# Mutating a minibinder against a Bordetella putative exported protein

The target is a putative exported protein from Bordetella.

Target sequence: MRADRHAWLLAACLAPALAAAGPLRVENRLAECVRVQPGLRSVEHNVVLQRFDLTVVRPIGDCGCKSALVAYQASVVREDGTRGASQSGVFGAMRSGPRILPLASDAALLGERPVALGLGCAPAD

Starting binder sequence: HNLVLVEVLAIFTFRQDGELASFSVELVFVFDDDQLMGRFFTMRGNEDGMREFEREFLRFIKEWVRRGDGTREEFLREFEEFLDEFEEFLRRR

Modelled complex:
Amino acid sequence: MRADRHAWLLAACLAPALAAAGPLRVENRLAECVRVQPGLRSVEHNVVLQRFDLTVVRPIGDCGCKSALVAYQASVVREDGTRGASQSGVFGAMRSGPRILPLASDAALLGERPVALGLGCAPAD
Amino acid sequence: HNLVLVEVLAIFTFRQDGELASFSVELVFVFDDDQLMGRFFTMRGNEDGMREFEREFLRFIKEWVRRGDGTREEFLREFEEFLDEFEEFLRRR
Repeated sequence: MRADRHAWLLAACLAPALAAAGPLRVENRLAECVRVQPGLRSVEHNVVLQRFDLTVVRPIGDCGCKSALVAYQASVVREDGTRGASQSGVFGAMRSGPRILPLASDAALLGERPVALGLGCAPAD
Repeated sequence: HNLVLVEVLAIFTFRQDGELASFSVELVFVFDDDQLMGRFFTMRGNEDGMREFEREFLRFIKEWVRRGDGTREEFLREFEEFLDEFEEFLRRR
């Protein structure tokens, strides 16, 4: 009887651990030129990868960019809403199609926490 | 199709009048066959190094994307050359 109650308590504690990973929040400053449809997040060789489909509605030069590169910043969103360390990169936006972006080079840095993905023009030369 | 991840860690130190005490950058390139699907970099250290690397790397990537027809092997060879040229650039400042 008492041992059975301990087993139930352990099972209840495991249920919260199965909470879904936080979503990808896309903050697209180029929304008039490109659209982003998030796909799966995965981990390969300890690198966190985010898939998405890119739709180019207009060249990003029409949104003020000086090149065809989009800069992204990936930040962990903490439970209190603050942002953790951000990591950044670029991708080409000349054509619509799939993209696979690395968000972190160590899966432990992100875990299953929500990520804010900011998109904007790459810095000019 | 085959995804290939290439991780690069580059460290530039100098001193003794070479300035630029320390700067490091970690890059991850993601290829689908020969197509560069994504790139990521994180920089640490000397602010001048970070600023110059960002500028020169973005120029390198912009030119690569403009050409649009290279292979993964060509990218990696040209990127190694870029790193060598960048180091020389930093040392001559």

All structures and binding effects described here come from computational prediction, not laboratory measurement.

## Trial 1: L5I and K62D

What happens when the starting binder takes L5I in strand 1 and K62D in helix 1?

Result: The modelled interaction gets much stronger, and this variant becomes the current lead. I5 keeps target V47 and trades L49 for E44. D62 still rests against target S67 and L69, but exchanges lysine's salt bridge with D125 for a hydrogen bond to the A68 backbone. Neither mutation can be credited alone.

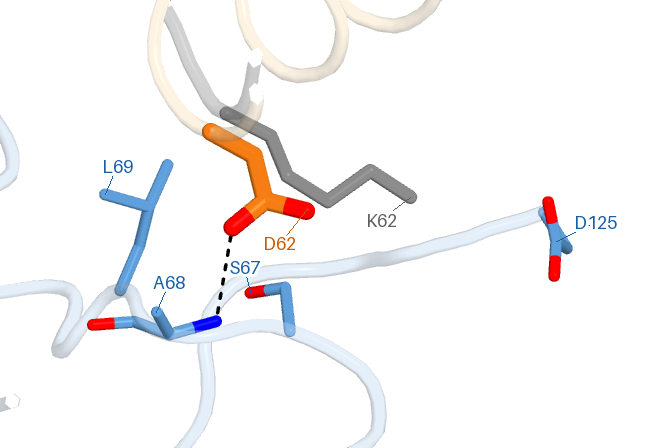
K62D near target S67, A68, L69 and D125, with the old side chain gray, the new one orange and target residues blue. These views use one predicted model apiece and draw its polar contacts as dashes; a bond that most other predictions lack is treated as absent in the text.

## Trial 2: D62T

How does threonine do at the same helix position?

Result: It is expected to hurt badly. T62 only grazes target S67 and L69, the hydrogen bond to A68 disappears, and the binder shifts. Threonine branches close to the backbone, which may fit this spot poorly.

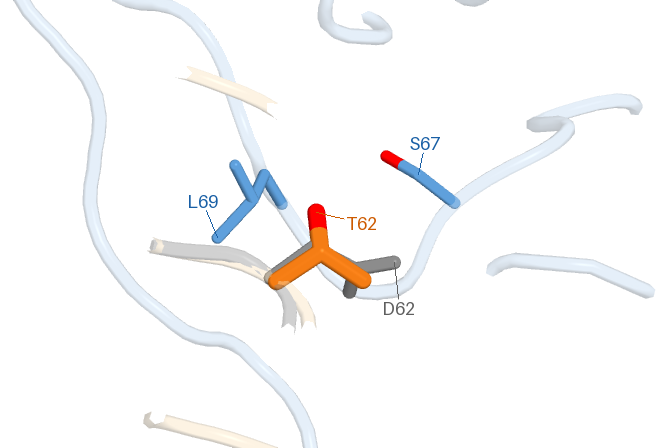
D62T near target S67 and L69, with the old binder overlaid on the new pose.

## Trial 3: D32L

What if an aspartate in strand 2 becomes leucine?

Result: The modelled interaction weakens. Neither side chain touches the target consistently, though binder M37 loses contact with target R99. Any effect is probably indirect.

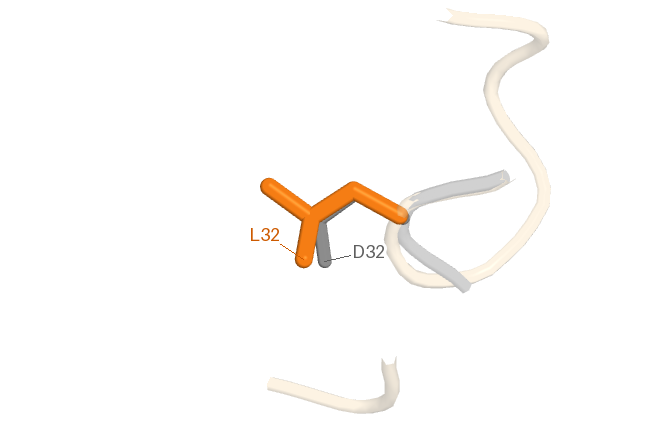
D32L, with no target residue close enough to draw.

## Trial 4: M37S

Does swapping strand 3's methionine for a small, polar serine matter?

Result: Predicted binding is about the same. Packing against target R99 and I100 gives way to a hydrogen bond with the I100 backbone. Binder L3 and D32 also pick up target I100, perhaps compensating.

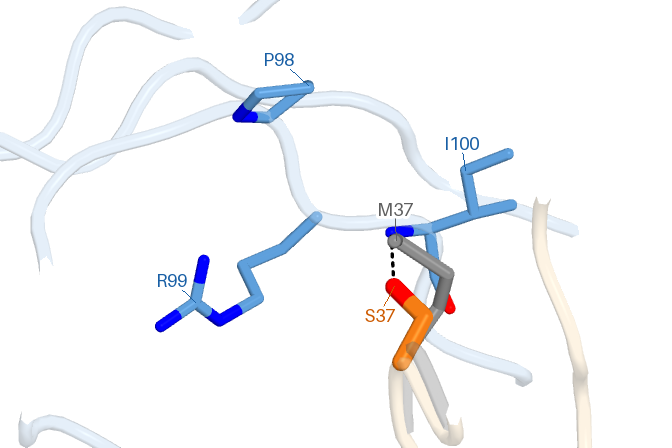
M37S beside target P98, R99 and I100.

## Trial 5: E26H and E54V

What comes of replacing two glutamates, in strand 2 and helix 1?

Result: Little change is expected. H26 gives up the hydrogen bond to target S105, and V54 loses a faint contact with target P123. Neither contact appears essential.

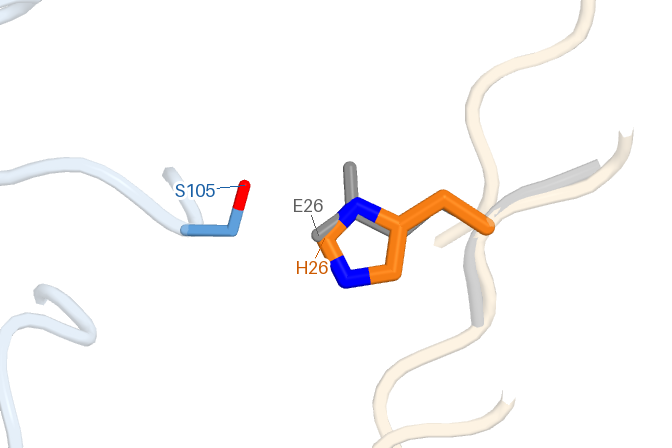
E26H beside target S105.

## Trial 6: F40T

How does the binder respond to threonine in place of this strand 3 phenylalanine?

Result: The mutation is expected to hurt. F40 lies against target Q87, P102, L103 and A104, whereas T40 makes no steady contact and the binder sits differently. The large ring probably anchors it on this mostly nonpolar patch.

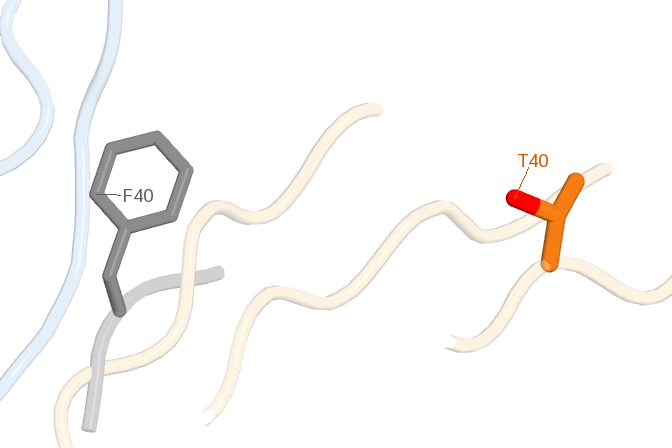
F40T, with the old binder overlaid on the new pose and no target residue near enough to draw.

## Trial 7: M37L

What does leucine do at binder position 37?

Result: The modelled interaction becomes far weaker. L37 keeps target I100 but loses R99, and binder I5 leaves target V47. Serine also gave up R99 without penalty, so that loss does not explain the drop.

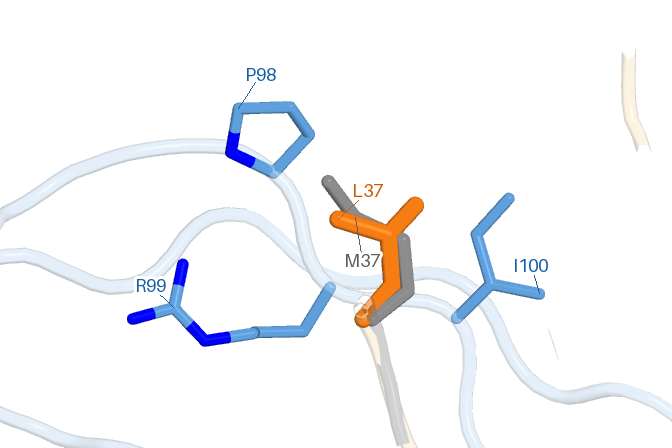
M37L near target P98, R99 and I100, with the old binder overlaid on the new pose.

## Trial 8: R66L

And leucine in place of this helix 1 arginine?

Result: A large loss in binding is predicted. L66 still touches target A68 and M94, but binder R39 loses its backbone hydrogen bond to target Y72, and binder V65 leaves target M94. The cost may arise away from the mutation itself.

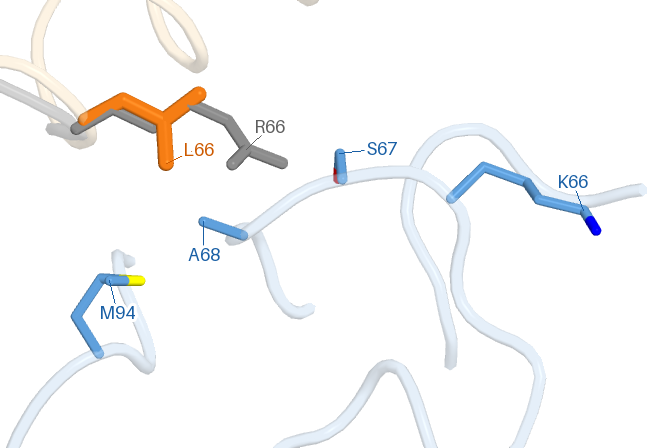
R66L beside target K66, S67, A68 and M94.

## Trial 9: E7H

Does histidine for glutamate in strand 1 make a difference?

Result: The modelled interaction holds steady. E7 only skims target H45 and V47, and H7 skims just V47, so there seems little to lose at this edge.

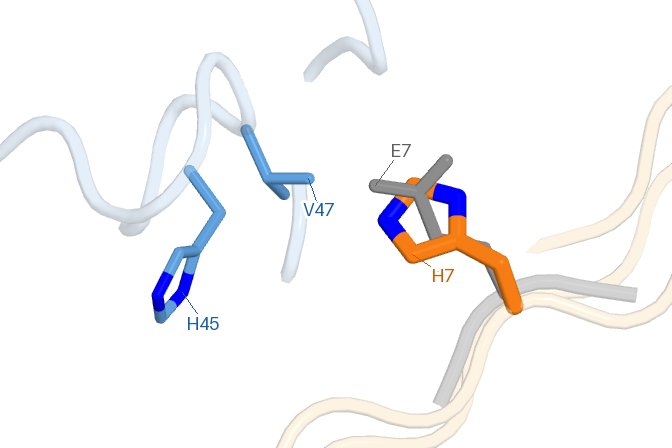
E7H beside target H45 and V47.

## Trial 10: E7R and L58D

What about arginine there, paired with aspartate in helix 1?

Result: Together they are expected to hurt. R7 reaches target V47 and hydrogen bonds to the S105 backbone, but D58 loses leucine's close fit against target V90 and P123. A charge on that nonpolar surface is a plausible cause, though the mutations are not separated.

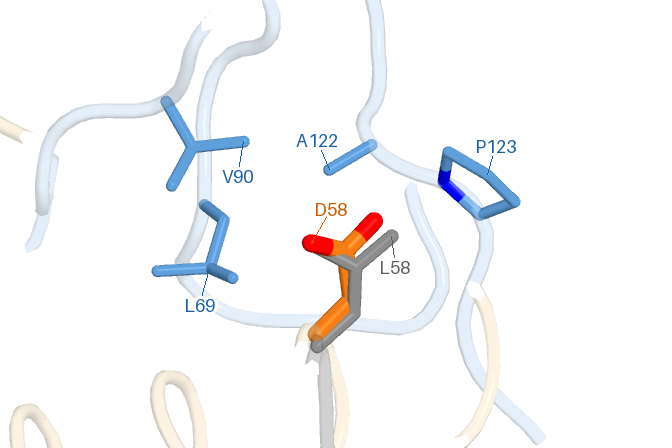
L58D near target L69, V90, A122 and P123.

## Trial 11: R39V

What follows when strand 3's arginine becomes valine?

Result: The modelled interaction gets stronger, and R39V joins L5I and K62D in the current lead. V39 keeps the backbone hydrogen bonds to target Y72 and V90 and still nestles against V90. Those unchanged contacts do not explain the gain, but valine's preference for strands may steady the pairing.

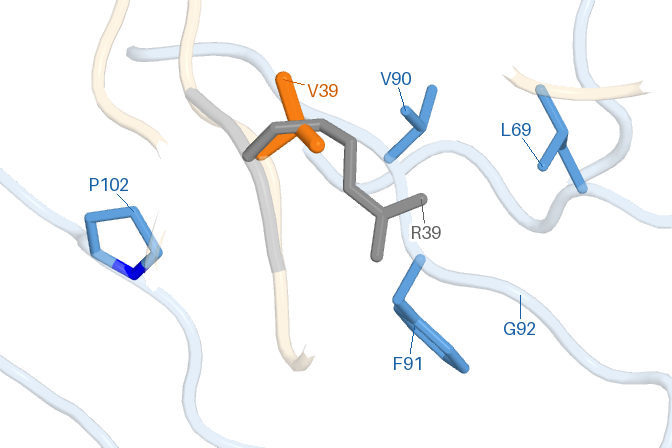
R39V among target L69, V90, F91, G92 and P102.

## Trial 12: E26R

How does reversing the charge at binder position 26 play out?

Result: Predicted binding stays level with the current lead. R26 merely brushes target S105, again suggesting that this strand 2 hydrogen bond is dispensable.

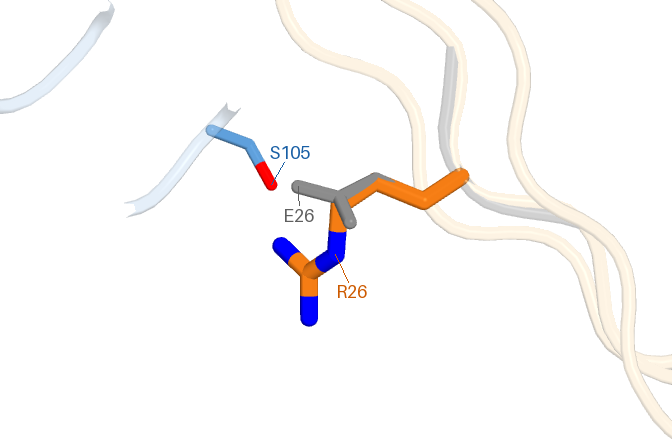
E26R near target S105, with the old binder overlaid on the new pose.

## Trial 13: G38Y

What if strand 3's glycine becomes tyrosine?

Result: This is expected to hurt greatly. G38 lies close to target V90, F91, I100, L101 and P102. Y38 presses on P102 and the binder shifts, pulling its L3 and I5 off target E44. There is probably no room for the ring.

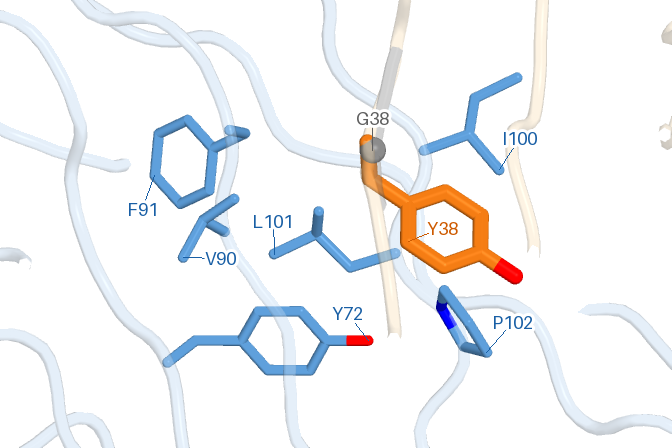
G38Y among target Y72, V90, F91, I100, L101 and P102, with the old binder overlaid on the new pose.

## Trial 14: V28I and D62Q

What do slightly longer side chains in strand 2 and helix 1 bring?

Result: The modelled interaction is essentially unchanged. I28 adds target V47 and S105 to its P102 contact, while Q62 keeps target S67 and L69 but loses the A68 hydrogen bond. The mutations may offset each other, or both may be neutral.

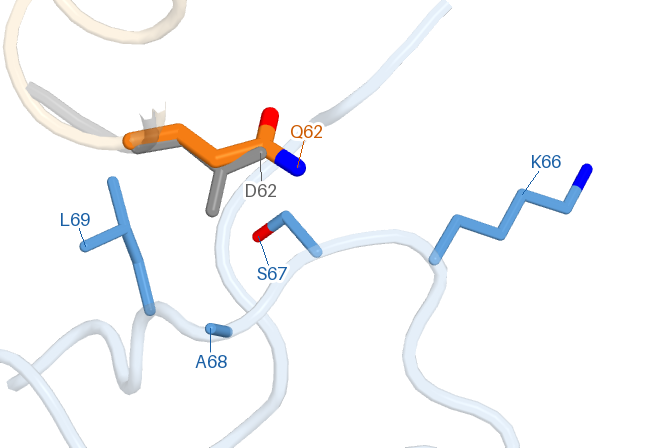
D62Q beside target K66, S67, A68 and L69.

## Trial 15: M37V

How does valine fare at binder position 37?

Result: It is expected neither to help nor to hurt. V37 loses target P98 but retains R99 and I100, including the backbone pairing with I100. Methionine's length seems unnecessary.

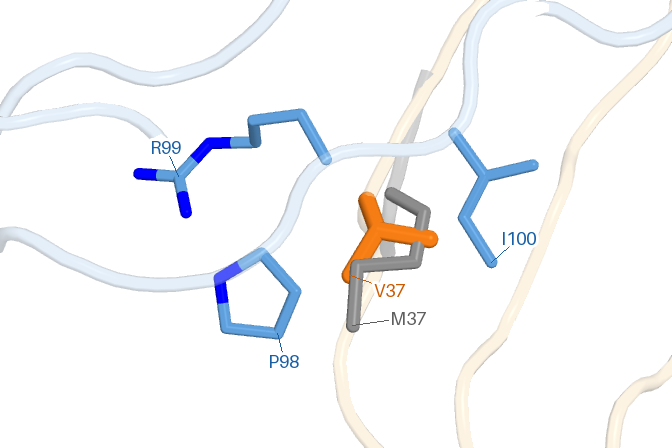
M37V beside target P98, R99 and I100.

## Trial 16: I61Y

What does an aromatic ring do in place of this helix 1 isoleucine?

Result: Predicted binding hardly moves. Y61 keeps target L69 and also reaches V90, so the site seems to accept extra bulk without rewarding it.

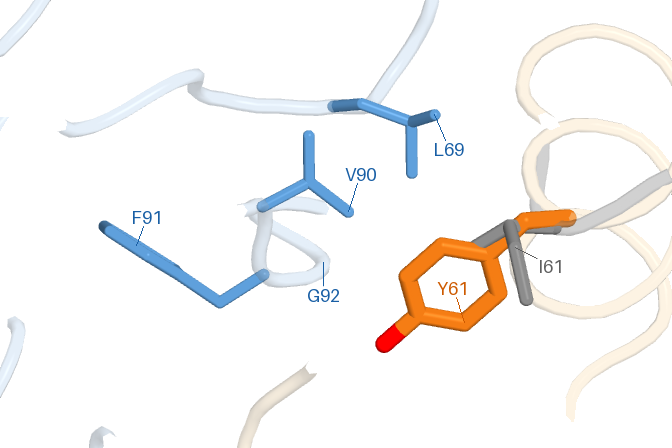
I61Y near target L69, V90, F91 and G92.

## Trial 17: E7S and V39I

What happens with serine in strand 1 and isoleucine in strand 3?

Result: No real change is expected. S7 makes no steady contact, and I39 reproduces valine's interactions with target Y72 and V90. Isoleucine also favors strands, which may explain the tie.

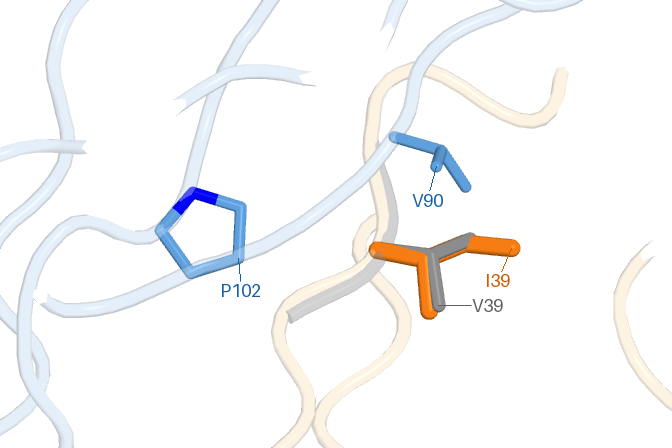
V39I beside target V90 and P102.

## Trial 18: R66W

How does tryptophan compare with arginine at binder position 66?

Result: The modelled interaction stays about as strong. W66 keeps target A68 and adds M94. Leucine touched both and fared badly in an earlier lead, so these contacts alone do not decide the outcome.

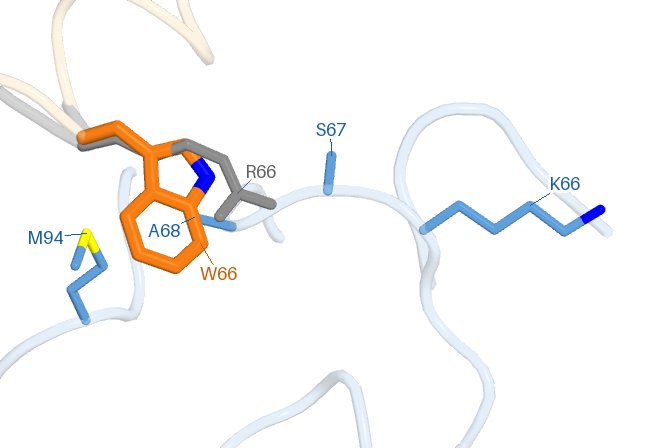
R66W beside target K66, S67, A68 and M94.

## The design with L5I, R39V and K62D

The best design overall is the lead from trial 11, predicted to bind far better than the start, with a confidently modelled interface.

Final binder sequence: HNLVIVEVLAIFTFRQDGELASFSVELVFVFDDDQLMGVFFTMRGNEDGMREFEREFLRFIDEWVRRGDGTREEFLREFEEFLDEFEEFLRRR

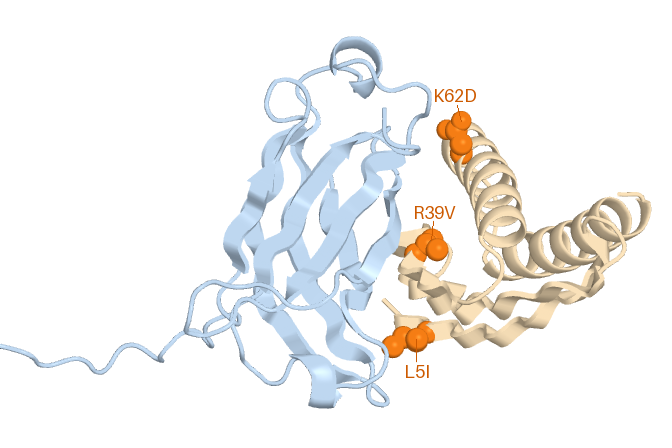
The final complex, with the target pale blue, the binder pale orange and side chains that differ from the start as orange spheres.

## What this target wants from a binder

The predictions favor a binder whose strand 3 pairs its backbone with target S88, V90 and I100. Along that strand, they prefer tiny glycine at 38, valine or isoleucine at 39, and phenylalanine at 40 to cover the patch around target P102.

On the binder's helix, they favor nonpolar L58 against target V90 and P123, isoleucine or tyrosine at 61 against target L69, and arginine or tryptophan at 66. Aspartate at 62, introduced alongside I5, suits the target's S67 to L69 stretch, and glutamine is tolerated together with I28. Binder positions 7 and 26 are permissive, and 37 accepts methionine, serine or valine.

The predictions argue against tyrosine at binder position 38, threonine at 40 or 62, leucine at 32, 37 or 66, and probably aspartate at 58.